Target, a glycosyltransferase family 9 protein from Enterobacteriaceae: TSDGNGSHASTLKSPSYTKSVSWQHYPLSDDVLDEVREEMRSLGSYIALNLEGSSQERTFSLSIAENLIAKTQSETDMPIVIVYGPKGEDKARALVDCYNNVYRLSLSPSIKCSAAIIKDAYMAITPDTSILHMASAYNTPVVAIYADYKTRWPAMADVSESVAVGQKIDNISLDEFAKALKSVLARI

Starting design, a 63-residue minibinder: LPNETEAQRRARPRFEQLVMAVYLKNPGVTDDEFDRIMAAVDRNDFDLAMALAYEAFDRLFNQ

Modelled complex:
């Protein structure tokens, strides 16, 4: 089982990765972070979109992801970069193949790659997972998608908006999402 | 902390929240790992804190 002492619906997914980085030289950049930055640099400012929560009910279906992408593209011309874990690669690939201006990192998914994407993003859109907490830590503007507005772990970025959707994330109101997105974009 | 920037002072609670959420949501993270990560946060070494958090995560995945 992956459930632990968390007490909330969200749990951190374990990423699939094979390497540890030596930390004796922090805060110097490491090879993964530099590689992510180089790949992302050609996009300029981008929006990070994380589709995955702690469970299938907390992970957007392909059809809802498409709706979120379309709504986001109606508000901005910025590239969208999909953040995903190992089980989300097929969905991410499908979105990239089907929609202009939607990208995914060429490197294998890992939590470190996700953090690098979030750190430099213009803003992030994410369920309440480790991705949200990365956005808070790095002060990345964010639209946070929660089951309930009364969360133990609120977004802490200076610019943030929340959308409450109940247990099943696919029930998200696109009108409420658009309102939150417009608010974040206006406040950056 | 003496000589800390305003940016560091504002960032520290955000990193504290991240570390607490990770620790509480991942029962395999040891108290020693948590303590080392939080010690880095406490001295505004946020890059080290994230590196240590990733290292703990790698250990859990590879067990």
């Amino acid at each position: 089982t992956s459930d632990g002492n968390g007490s909330h619906a969200s749990t951190l997914k374990s990423p699939s990765y094979t390497k540890s980085v030596s930390w004796q030289h922090y805060p110097l950049s490491d090879d993964v972070l530099d590689e992510v930055r180089e790949e992302m640099r050609s996009l300029g400012s981008y929006i990070a979109l994380n589709l995955e929560g702690s469970s299938q009910e907390r992970t957007f279906s392909l059809s809802i992801a498409e709706n979120l992408i379309a709504k986001t593209q109606s508000e901005t011309d910025m590239p969208i970069v999909i953040v995903y874990g190992p089980k989300g690669e097929d969905k991410a690939r499908a979105l990239v193949d089907c929609y202009n201006n939607v990208y995914r990192l060429s490197l294998s998914p890992s939590i470190k790659c996700s953090a690098a994407i979030i750190k430099d993003a213009y803003m992030a859109i994410t369920p309440d997972t480790s991705i949200l907490h990365m956005a808070s830590a790095y002060n990345t503007p964010v639209v946070a998608i929660y089951a309930d507005y009364k969360t133990r772990w609120p977004a802490m970025a200076d610019v943030s908006e929340s959308v409450a959707v109940g247990q099943k994330i696919d029930n998200i109101s696109l009108d409420e999402f658009a309102k939150a997105l417009k608010s974040v974009l206006a406040r950056i | 902390l003496p000589n800390e920037t305003e940016a560091q002072r504002r960032a520290r609670p955000r990193f504290e929240q991240l570390v607490m959420a990770v620790y509480l949501k991942n029962p395999g993270v040891t108290d020693d790992e948590f303590d080392r990560i939080m010690a880095a946060v406490d001295r505004n070494d946020f890059d080290l804190a994230m590196a240590l958090a990733y290292e703990a995560f790698d250990r859990l995945f590879n067990q």

The binder meets the site with two of its three helices. Helix 1 lies against target His133, Met134, Ser136, Ala137 and Tyr138 and a loop bearing Trp153, Pro154 and Met156. Helix 3 reaches target Trp23, Tyr26, Ile111, Lys112, Ala115 and Tyr138. All structures and outcomes here are computed predictions, untested by experiment.

Each mutant is made from the running best, initially the starting design, and compared with it. Residues belong to the binder unless marked as the target's.

## Mutant 1: Asp35Arg

What does reversing a charge on helix 2 with Asp35Arg do?

Result: The modelled interface is about as good as before. The binder shifts, but neither side chain makes steady contact with the target, so the charge seems to matter little here. Asp35 stays.

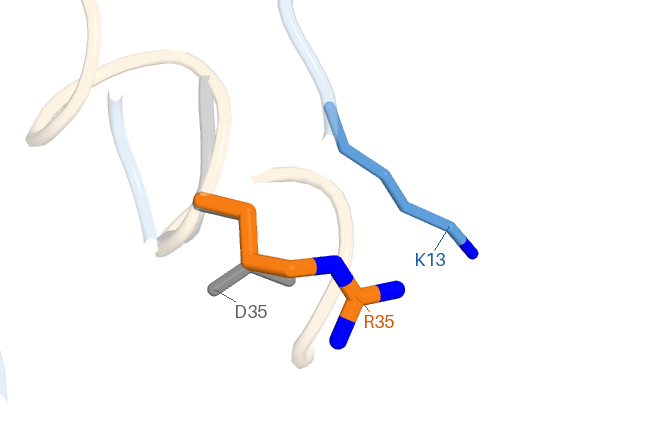
Asp35Arg near target Lys13, with the old binder laid onto the new pose, the old side chain gray, the new one orange and the target blue. The close-ups each come from a single predicted structure, whose polar contacts are dashed; a bond that most other predictions lack is treated as absent in the text.

## Mutant 2: Ala51Arg

How does Ala51Arg, which puts a long, charged side chain on helix 3, fare?

Result: It is roughly level by the score, and Ala51 stays. Alanine rests against target Tyr26, whereas arginine finds no lasting partner. As the binder moves, Phe57 gains target Ser130 and Ala21 loses target Trp153, so gains and losses may cancel.

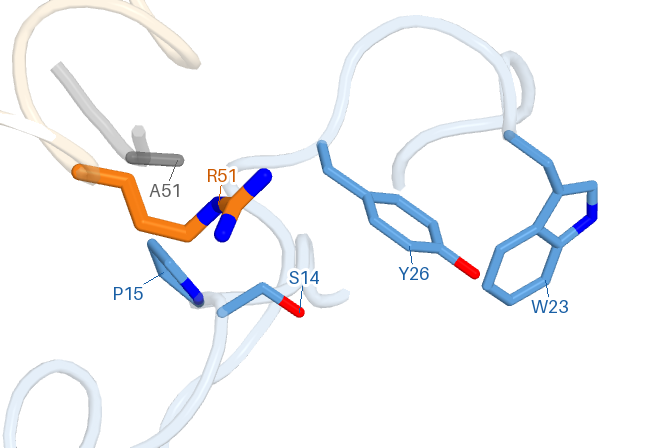
Ala51Arg with target Ser14, Pro15, Trp23 and Tyr26.

## Mutant 3: Gln17Leu

What happens when Gln17Leu makes a polar position on helix 1 hydrophobic?

Result: The modelled interaction gets weaker. Glutamine lies against target Trp153 and Met156 and hydrogen-bonds to the backbone of target Pro154. The mutant cannot be placed reliably, plausibly because leucine has no amide to make that bond.

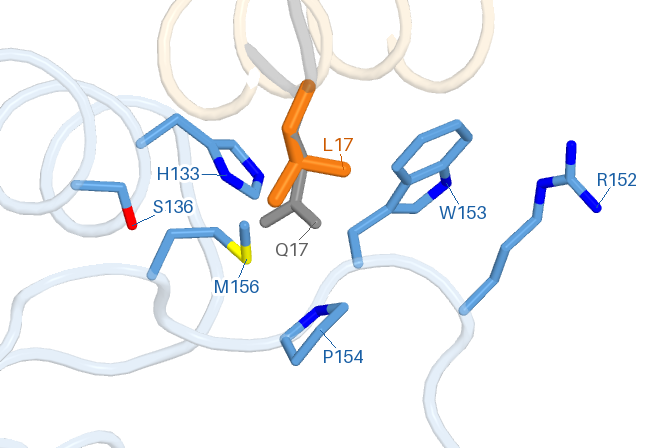
Gln17Leu with target His133, Trp153, Pro154 and Met156.

## Mutant 4: Asp58Tyr

Asp58Tyr adds an aromatic ring to helix 3. What follows?

Result: The modelled interface deteriorates. Asp58 has no steady target partner, and the mutant's position on the target is uncertain, so the contacts do not explain the loss.

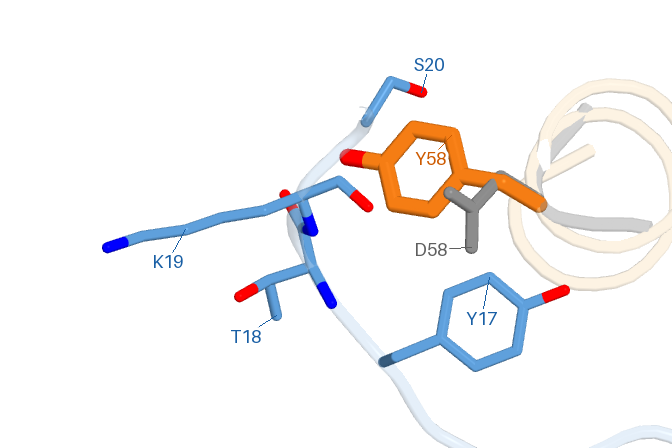
Asp58Tyr laid onto the earlier design's pose, near target Tyr17, Thr18, Lys19 and Ser20.

## Mutant 5: Ala53Val

What comes of Ala53Val, a small increase in bulk on helix 3?

Result: The modelled interaction gets much stronger, and this mutant becomes the running best. Neither residue steadily touches the target. The binder resettles, bringing Lys25 against target Trp153 and taking Leu18 off target Met134. Valine may alter packing within the binder and so change how the helices are presented, but that is an inference.

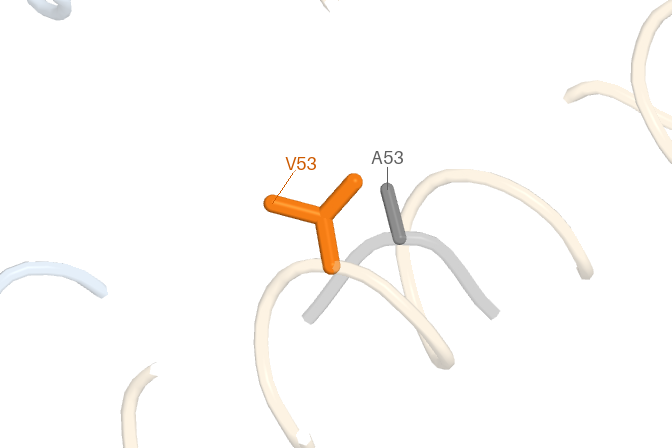
Ala53Val, with no target residue close enough to be drawn.

## Mutant 6: Arg43Ala

Does trimming a helix 2 side chain with Arg43Ala make a difference?

Result: The modelled interaction is essentially unchanged, and Arg43 stays. The pose shifts, but neither residue holds a target contact, which suggests that the arginine is dispensable in this design.

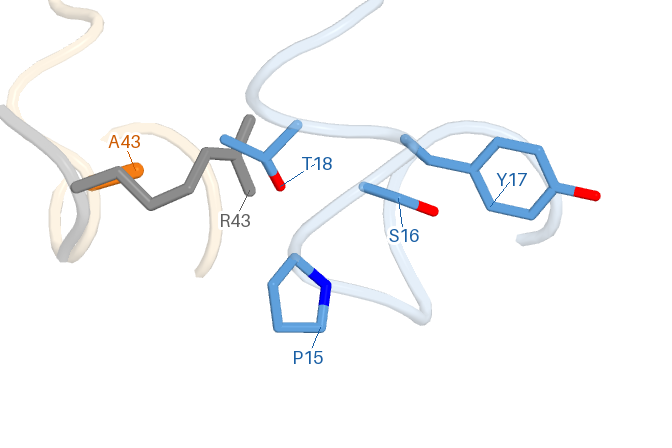
Arg43Ala near target Pro15, Ser16, Tyr17 and Thr18.

## Mutant 7: Lys25Tyr

How does Lys25Tyr, near the end of helix 1, compare with the running best?

Result: The two are about equal by the score, so Lys25 is kept. Tyrosine leans on target Trp153 as lysine does, its ring apparently standing in for lysine's hydrocarbon stem. Arg14 moves its hydrogen bond from the backbone of target Ser136 to that of Met156 and gains a salt bridge with target Asp158, with no net benefit.

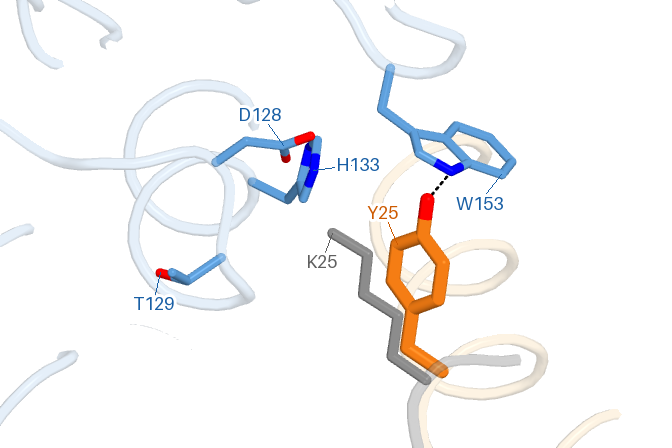
Lys25Tyr with target Asp128, Thr129, His133 and Trp153.

## Mutant 8: Phe61Glu

Phe61Glu swaps a ring for an acid late in helix 3. What is the effect?

Result: The modelled interface improves greatly, and Glu61 joins Val53 in the running best. Phenylalanine has no steady partner, while glutamate sits against target Ser110 and Ile111 and hydrogen-bonds to the latter's backbone. A carboxylate suits an exposed backbone NH, which probably explains the gain. Arg14 also switches from the target's Ser136 backbone to its Met156 backbone and Asp158, but the same switch brings no advantage in Lys25Tyr.

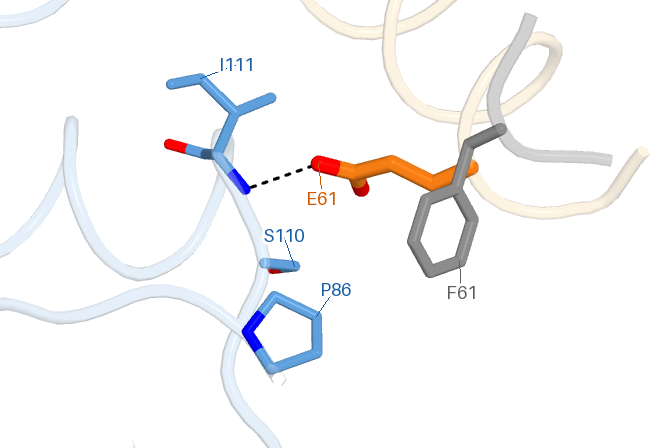
Phe61Glu with target Pro86, Ser110 and Ile111.

## Mutant 9: Arg14Ser and Gln17Trp

What do Arg14Ser and Gln17Trp do together on helix 1?

Result: The mutant is far inferior by the score and has no dependable pose. In the running best, Arg14 lies along target Ser136, Asn139 and Met156 and pairs with target Asp158, while Gln17 hydrogen-bonds to target His133 and Pro154. Serine lacks arginine's reach and charge, and tryptophan is a bulky replacement for an amide. Either or both could be responsible.

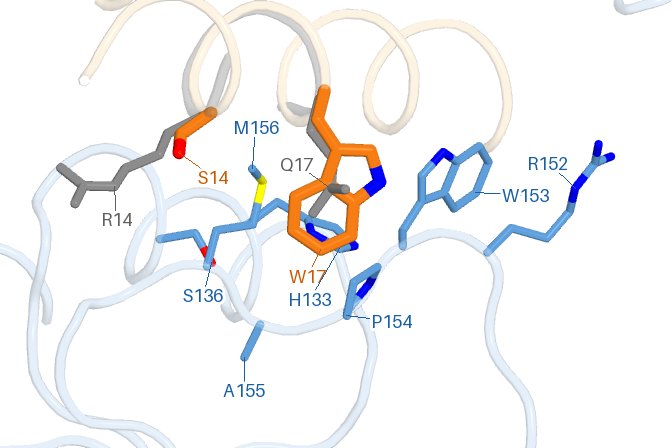
Arg14Ser and Gln17Trp laid onto the earlier design's pose, with target His133, Ser136, Trp153, Pro154 and Met156.

## Mutant 10: Lys25Leu and Phe34Lys

How does the design respond to Lys25Leu on helix 1 with Phe34Lys on helix 2?

Result: The modelled interaction gets much weaker. Lys25 by now forms a salt bridge with target Asp128 as well as touching target Trp153, and leucine keeps neither contact. Position 34 has no steady target partner either way, though a charge in place of phenylalanine could disturb the binder's fold. The two effects cannot be separated.

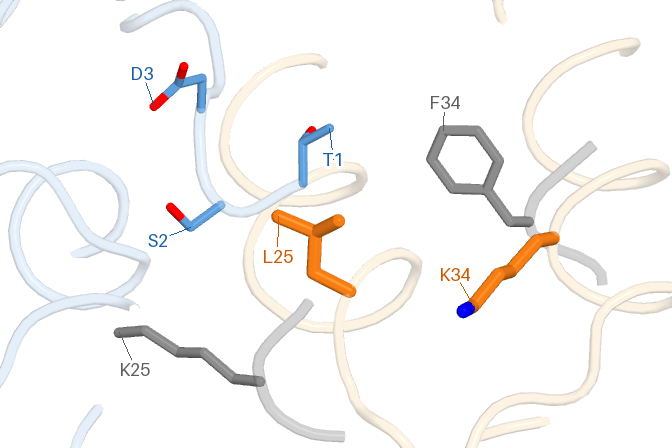
Lys25Leu and Phe34Lys, with the old binder laid onto the new pose and target Thr1, Ser2 and Asp3 drawn.

## Mutant 11: Asp42Asn

Asp42Asn keeps a helix 2 side chain's shape and removes its charge. Does that matter?

Result: The modelled interface holds about steady, and Asp42 stays. Aspartate rests on target Tyr17, whereas asparagine only grazes target Leu12, so the original contact seems to contribute little.

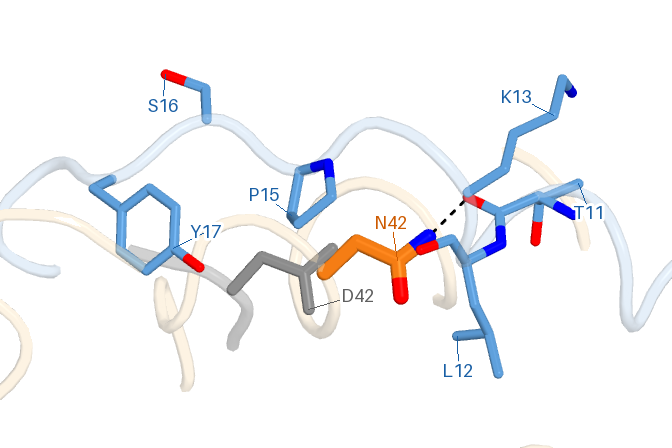
Asp42Asn near target Leu12, Lys13, Pro15 and Tyr17.

## Mutant 12: Gln17Ser

What does Gln17Ser, a shorter but still polar side chain, bring?

Result: It is inferior by the score. Serine only brushes target His133, Trp153, Pro154 and Met156, without glutamine's hydrogen bonds. Arg14 also trades its bonds to target Met156 and Asp158 for the target backbone at Ser136 and Ala137. Taken with Gln17Leu, this suggests that position 17 needs both length and a polar tip.

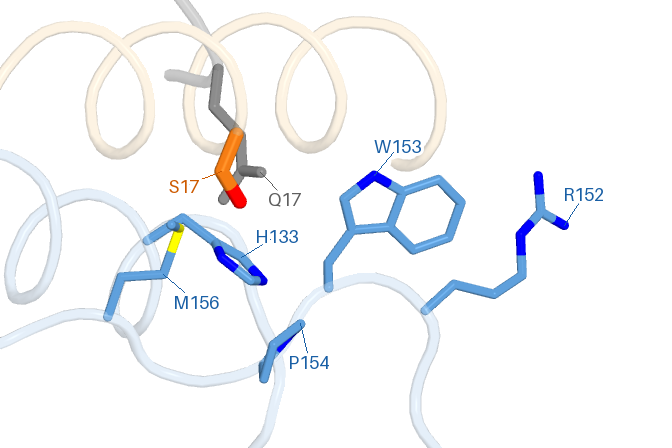
Gln17Ser with target His133, Trp153, Pro154 and Met156.

## Mutant 13: Lys25Gln and Ala51Arg

Where does the pair Lys25Gln and Ala51Arg rank?

Result: The modelled interface deteriorates. Neutral glutamine cannot form the salt bridge with target Asp128 and merely skims that residue and target Trp153. Arg51 loses alanine's faint contact with target Leu28. Ala51Arg alone makes little difference in an earlier background, so Lys25Gln is the likelier cause, though it is not isolated here.

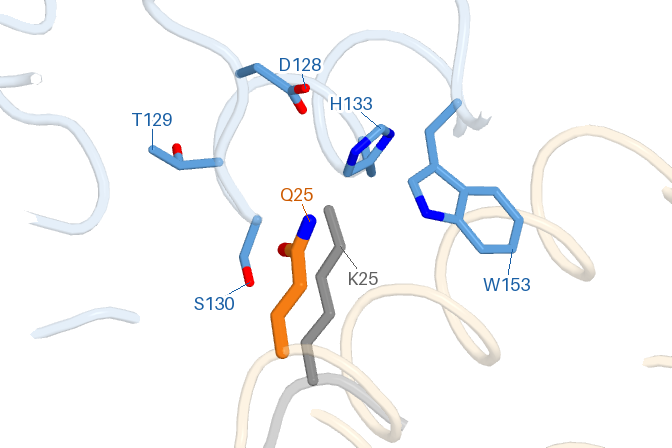
Lys25Gln with target Asp128, Ser130, His133 and Trp153.

## Mutant 14: Arg43Trp

What happens when Arg43Trp places a large ring on helix 2?

Result: The modelled interaction gets weaker. Arginine has only a glancing contact with target Val21, and tryptophan has none that lasts. In the shifted pose, Tyr54 loses target Leu33 and Arg14 changes partners as it does in Gln17Ser. Since alanine is tolerated here earlier, the added ring is a likelier cause than the missing arginine.

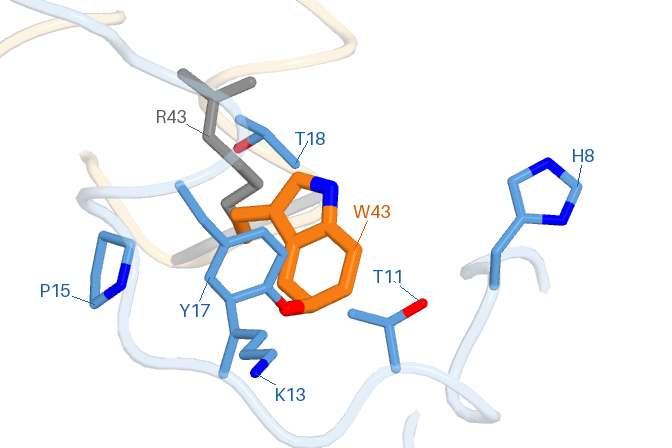
Arg43Trp, with the old binder laid onto the new pose, near target His8, Lys13, Pro15 and Tyr17.

## Mutant 15: Phe15Ala

How does Phe15Ala, which takes a ring off helix 1, turn out?

Result: The modelled interface deteriorates sharply. Phe15 covers target Ala137, and without it no trustworthy pose emerges. A target residue that small probably needs a large partner to fill the space over it.

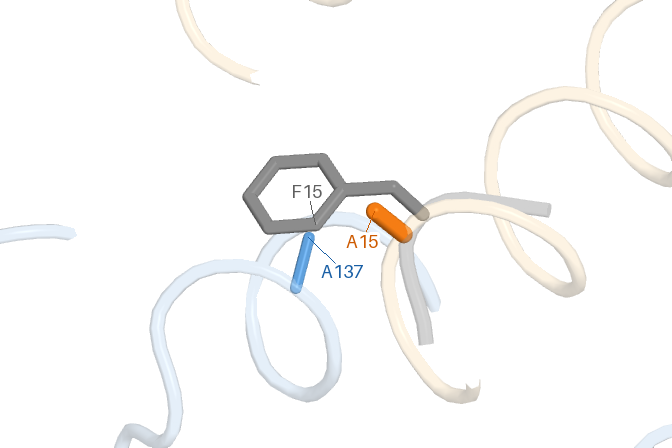
Phe15Ala laid onto the earlier design's pose, beside target Ala137.

## Mutant 16: Phe15Trp and Leu24Asp

What is the combined effect of Phe15Trp and Leu24Asp on helix 1?

Result: The mutant is superior by the score, and both substitutions enter the running best. Trp15 still covers target Ala137, adds a hydrogen bond to its backbone and reaches target Tyr138. Asp24 keeps leucine's contact with target Trp153, hydrogen-bonds to it and also meets target His8. Each new bond pairs a tryptophan, whose ring NH is a donor, with an oxygen acceptor. Nearby, Met20 gains target Trp153 as Lys25 leaves it, and Arg14 moves its bonds to the target backbone at Ser136 and Ala137. Neither substitution can be credited alone.

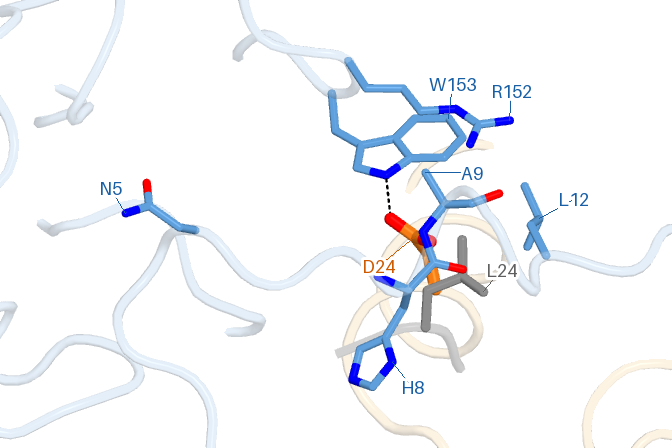
Leu24Asp with target His8, Ala9, Arg152 and Trp153.

## Mutant 17: Met50Gly

What does Met50Gly do on helix 3?

Result: The modelled interaction becomes far weaker. Methionine nestles against target Met134 and Tyr138, and glycine has no side chain to do so. Lost hydrophobic packing is a likely cause, and glycine may also loosen the helix. New hydrogen bonds from Lys25 to target His133 and from Tyr54 to target Tyr138 do not compensate.

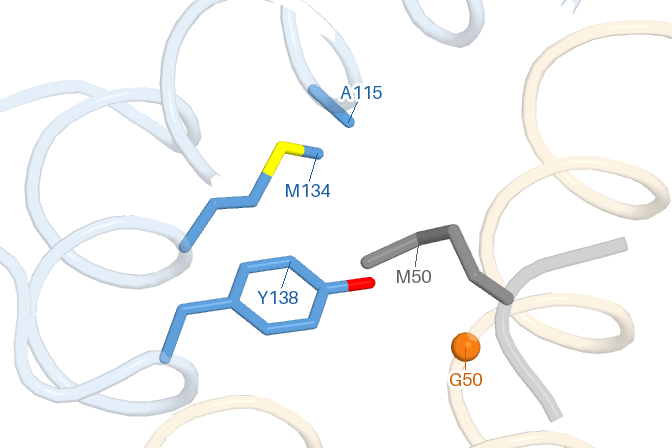
Met50Gly with target Ala115, Met134 and Tyr138.

## Mutant 18: Pro27Leu

How does Pro27Leu, in the loop after helix 1, compare?

Result: It is inferior by the score. Neither residue has a steady target contact, but the binder shifts and Lys25 slips off target His133. Proline's rigidity may help position the end of helix 1, though the contacts cannot establish this.

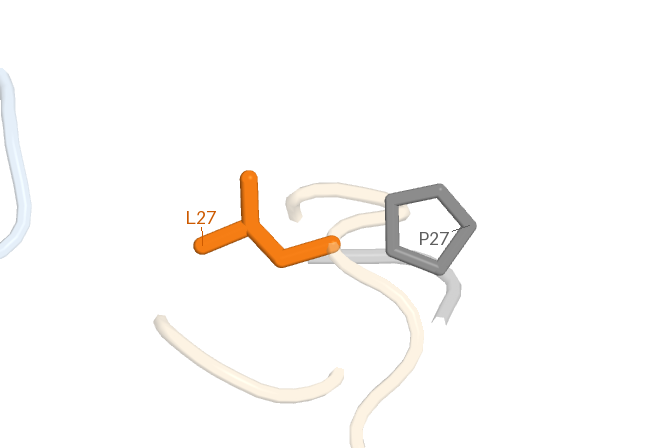
Pro27Leu, with the old binder laid onto the new pose and no target residue close enough to be drawn.

## The overall best

Mutant 16 ranks highest, carrying Ala53Val, Phe61Glu, Phe15Trp and Leu24Asp. It is far superior to the starting design by the score, and its interface is predicted with confidence.

Final sequence: LPNETEAQRRARPRWEQLVMAVYDKNPGVTDDEFDRIMAAVDRNDFDLAMALVYEAFDRLENQ

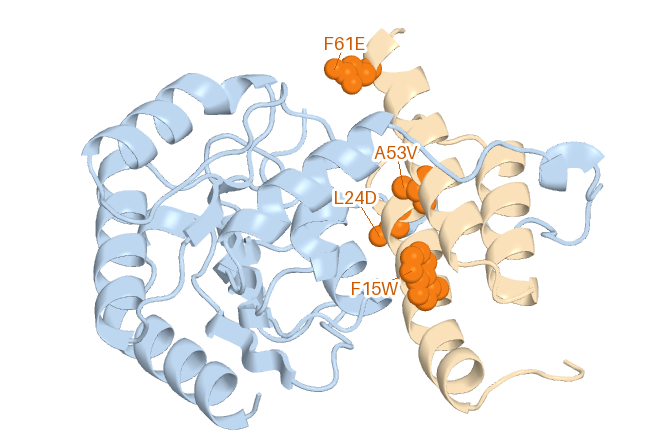
The whole final complex, with the target pale blue, the binder pale orange and the side chains that differ from the start as orange spheres.

## What this target wants

On helix 1, the predictions favor a large aromatic residue at 15 over target Ala137, and glutamine at 17 to reach the backbone of target Pro154. The best design also has Arg14 bonding to the target backbone, Asp24 bonding to target Trp153 and Lys25 pairing with target Asp128. Support for these three comes from paired substitutions, and tyrosine is tolerated at 25 in an earlier design. Leu18, Met20 and Ala21, never varied, supply nonpolar packing around target His133 and Trp153.

On helix 3, the predictions favor hydrophobic methionine at 50 against target Met134 and Tyr138, valine over alanine at 53, and glutamate over phenylalanine at 61, although Glu61's bond to target Ile111 is not among the final contacts. Leu48, Ala51, Leu52 and Glu55 cover the patch formed by target Trp23 and Tyr26, while Tyr54 and Phe57 meet target Lys112 and Ile111, respectively.

Helix 2 tolerates several surface changes without predicted gain. The predictions disfavor stripping the side chain from 15 or 50, replacing Gln17, and introducing leucine at 27, tryptophan at 43 or tyrosine at 58. Both double mutants that lose the Lys25 salt bridge also rank lower.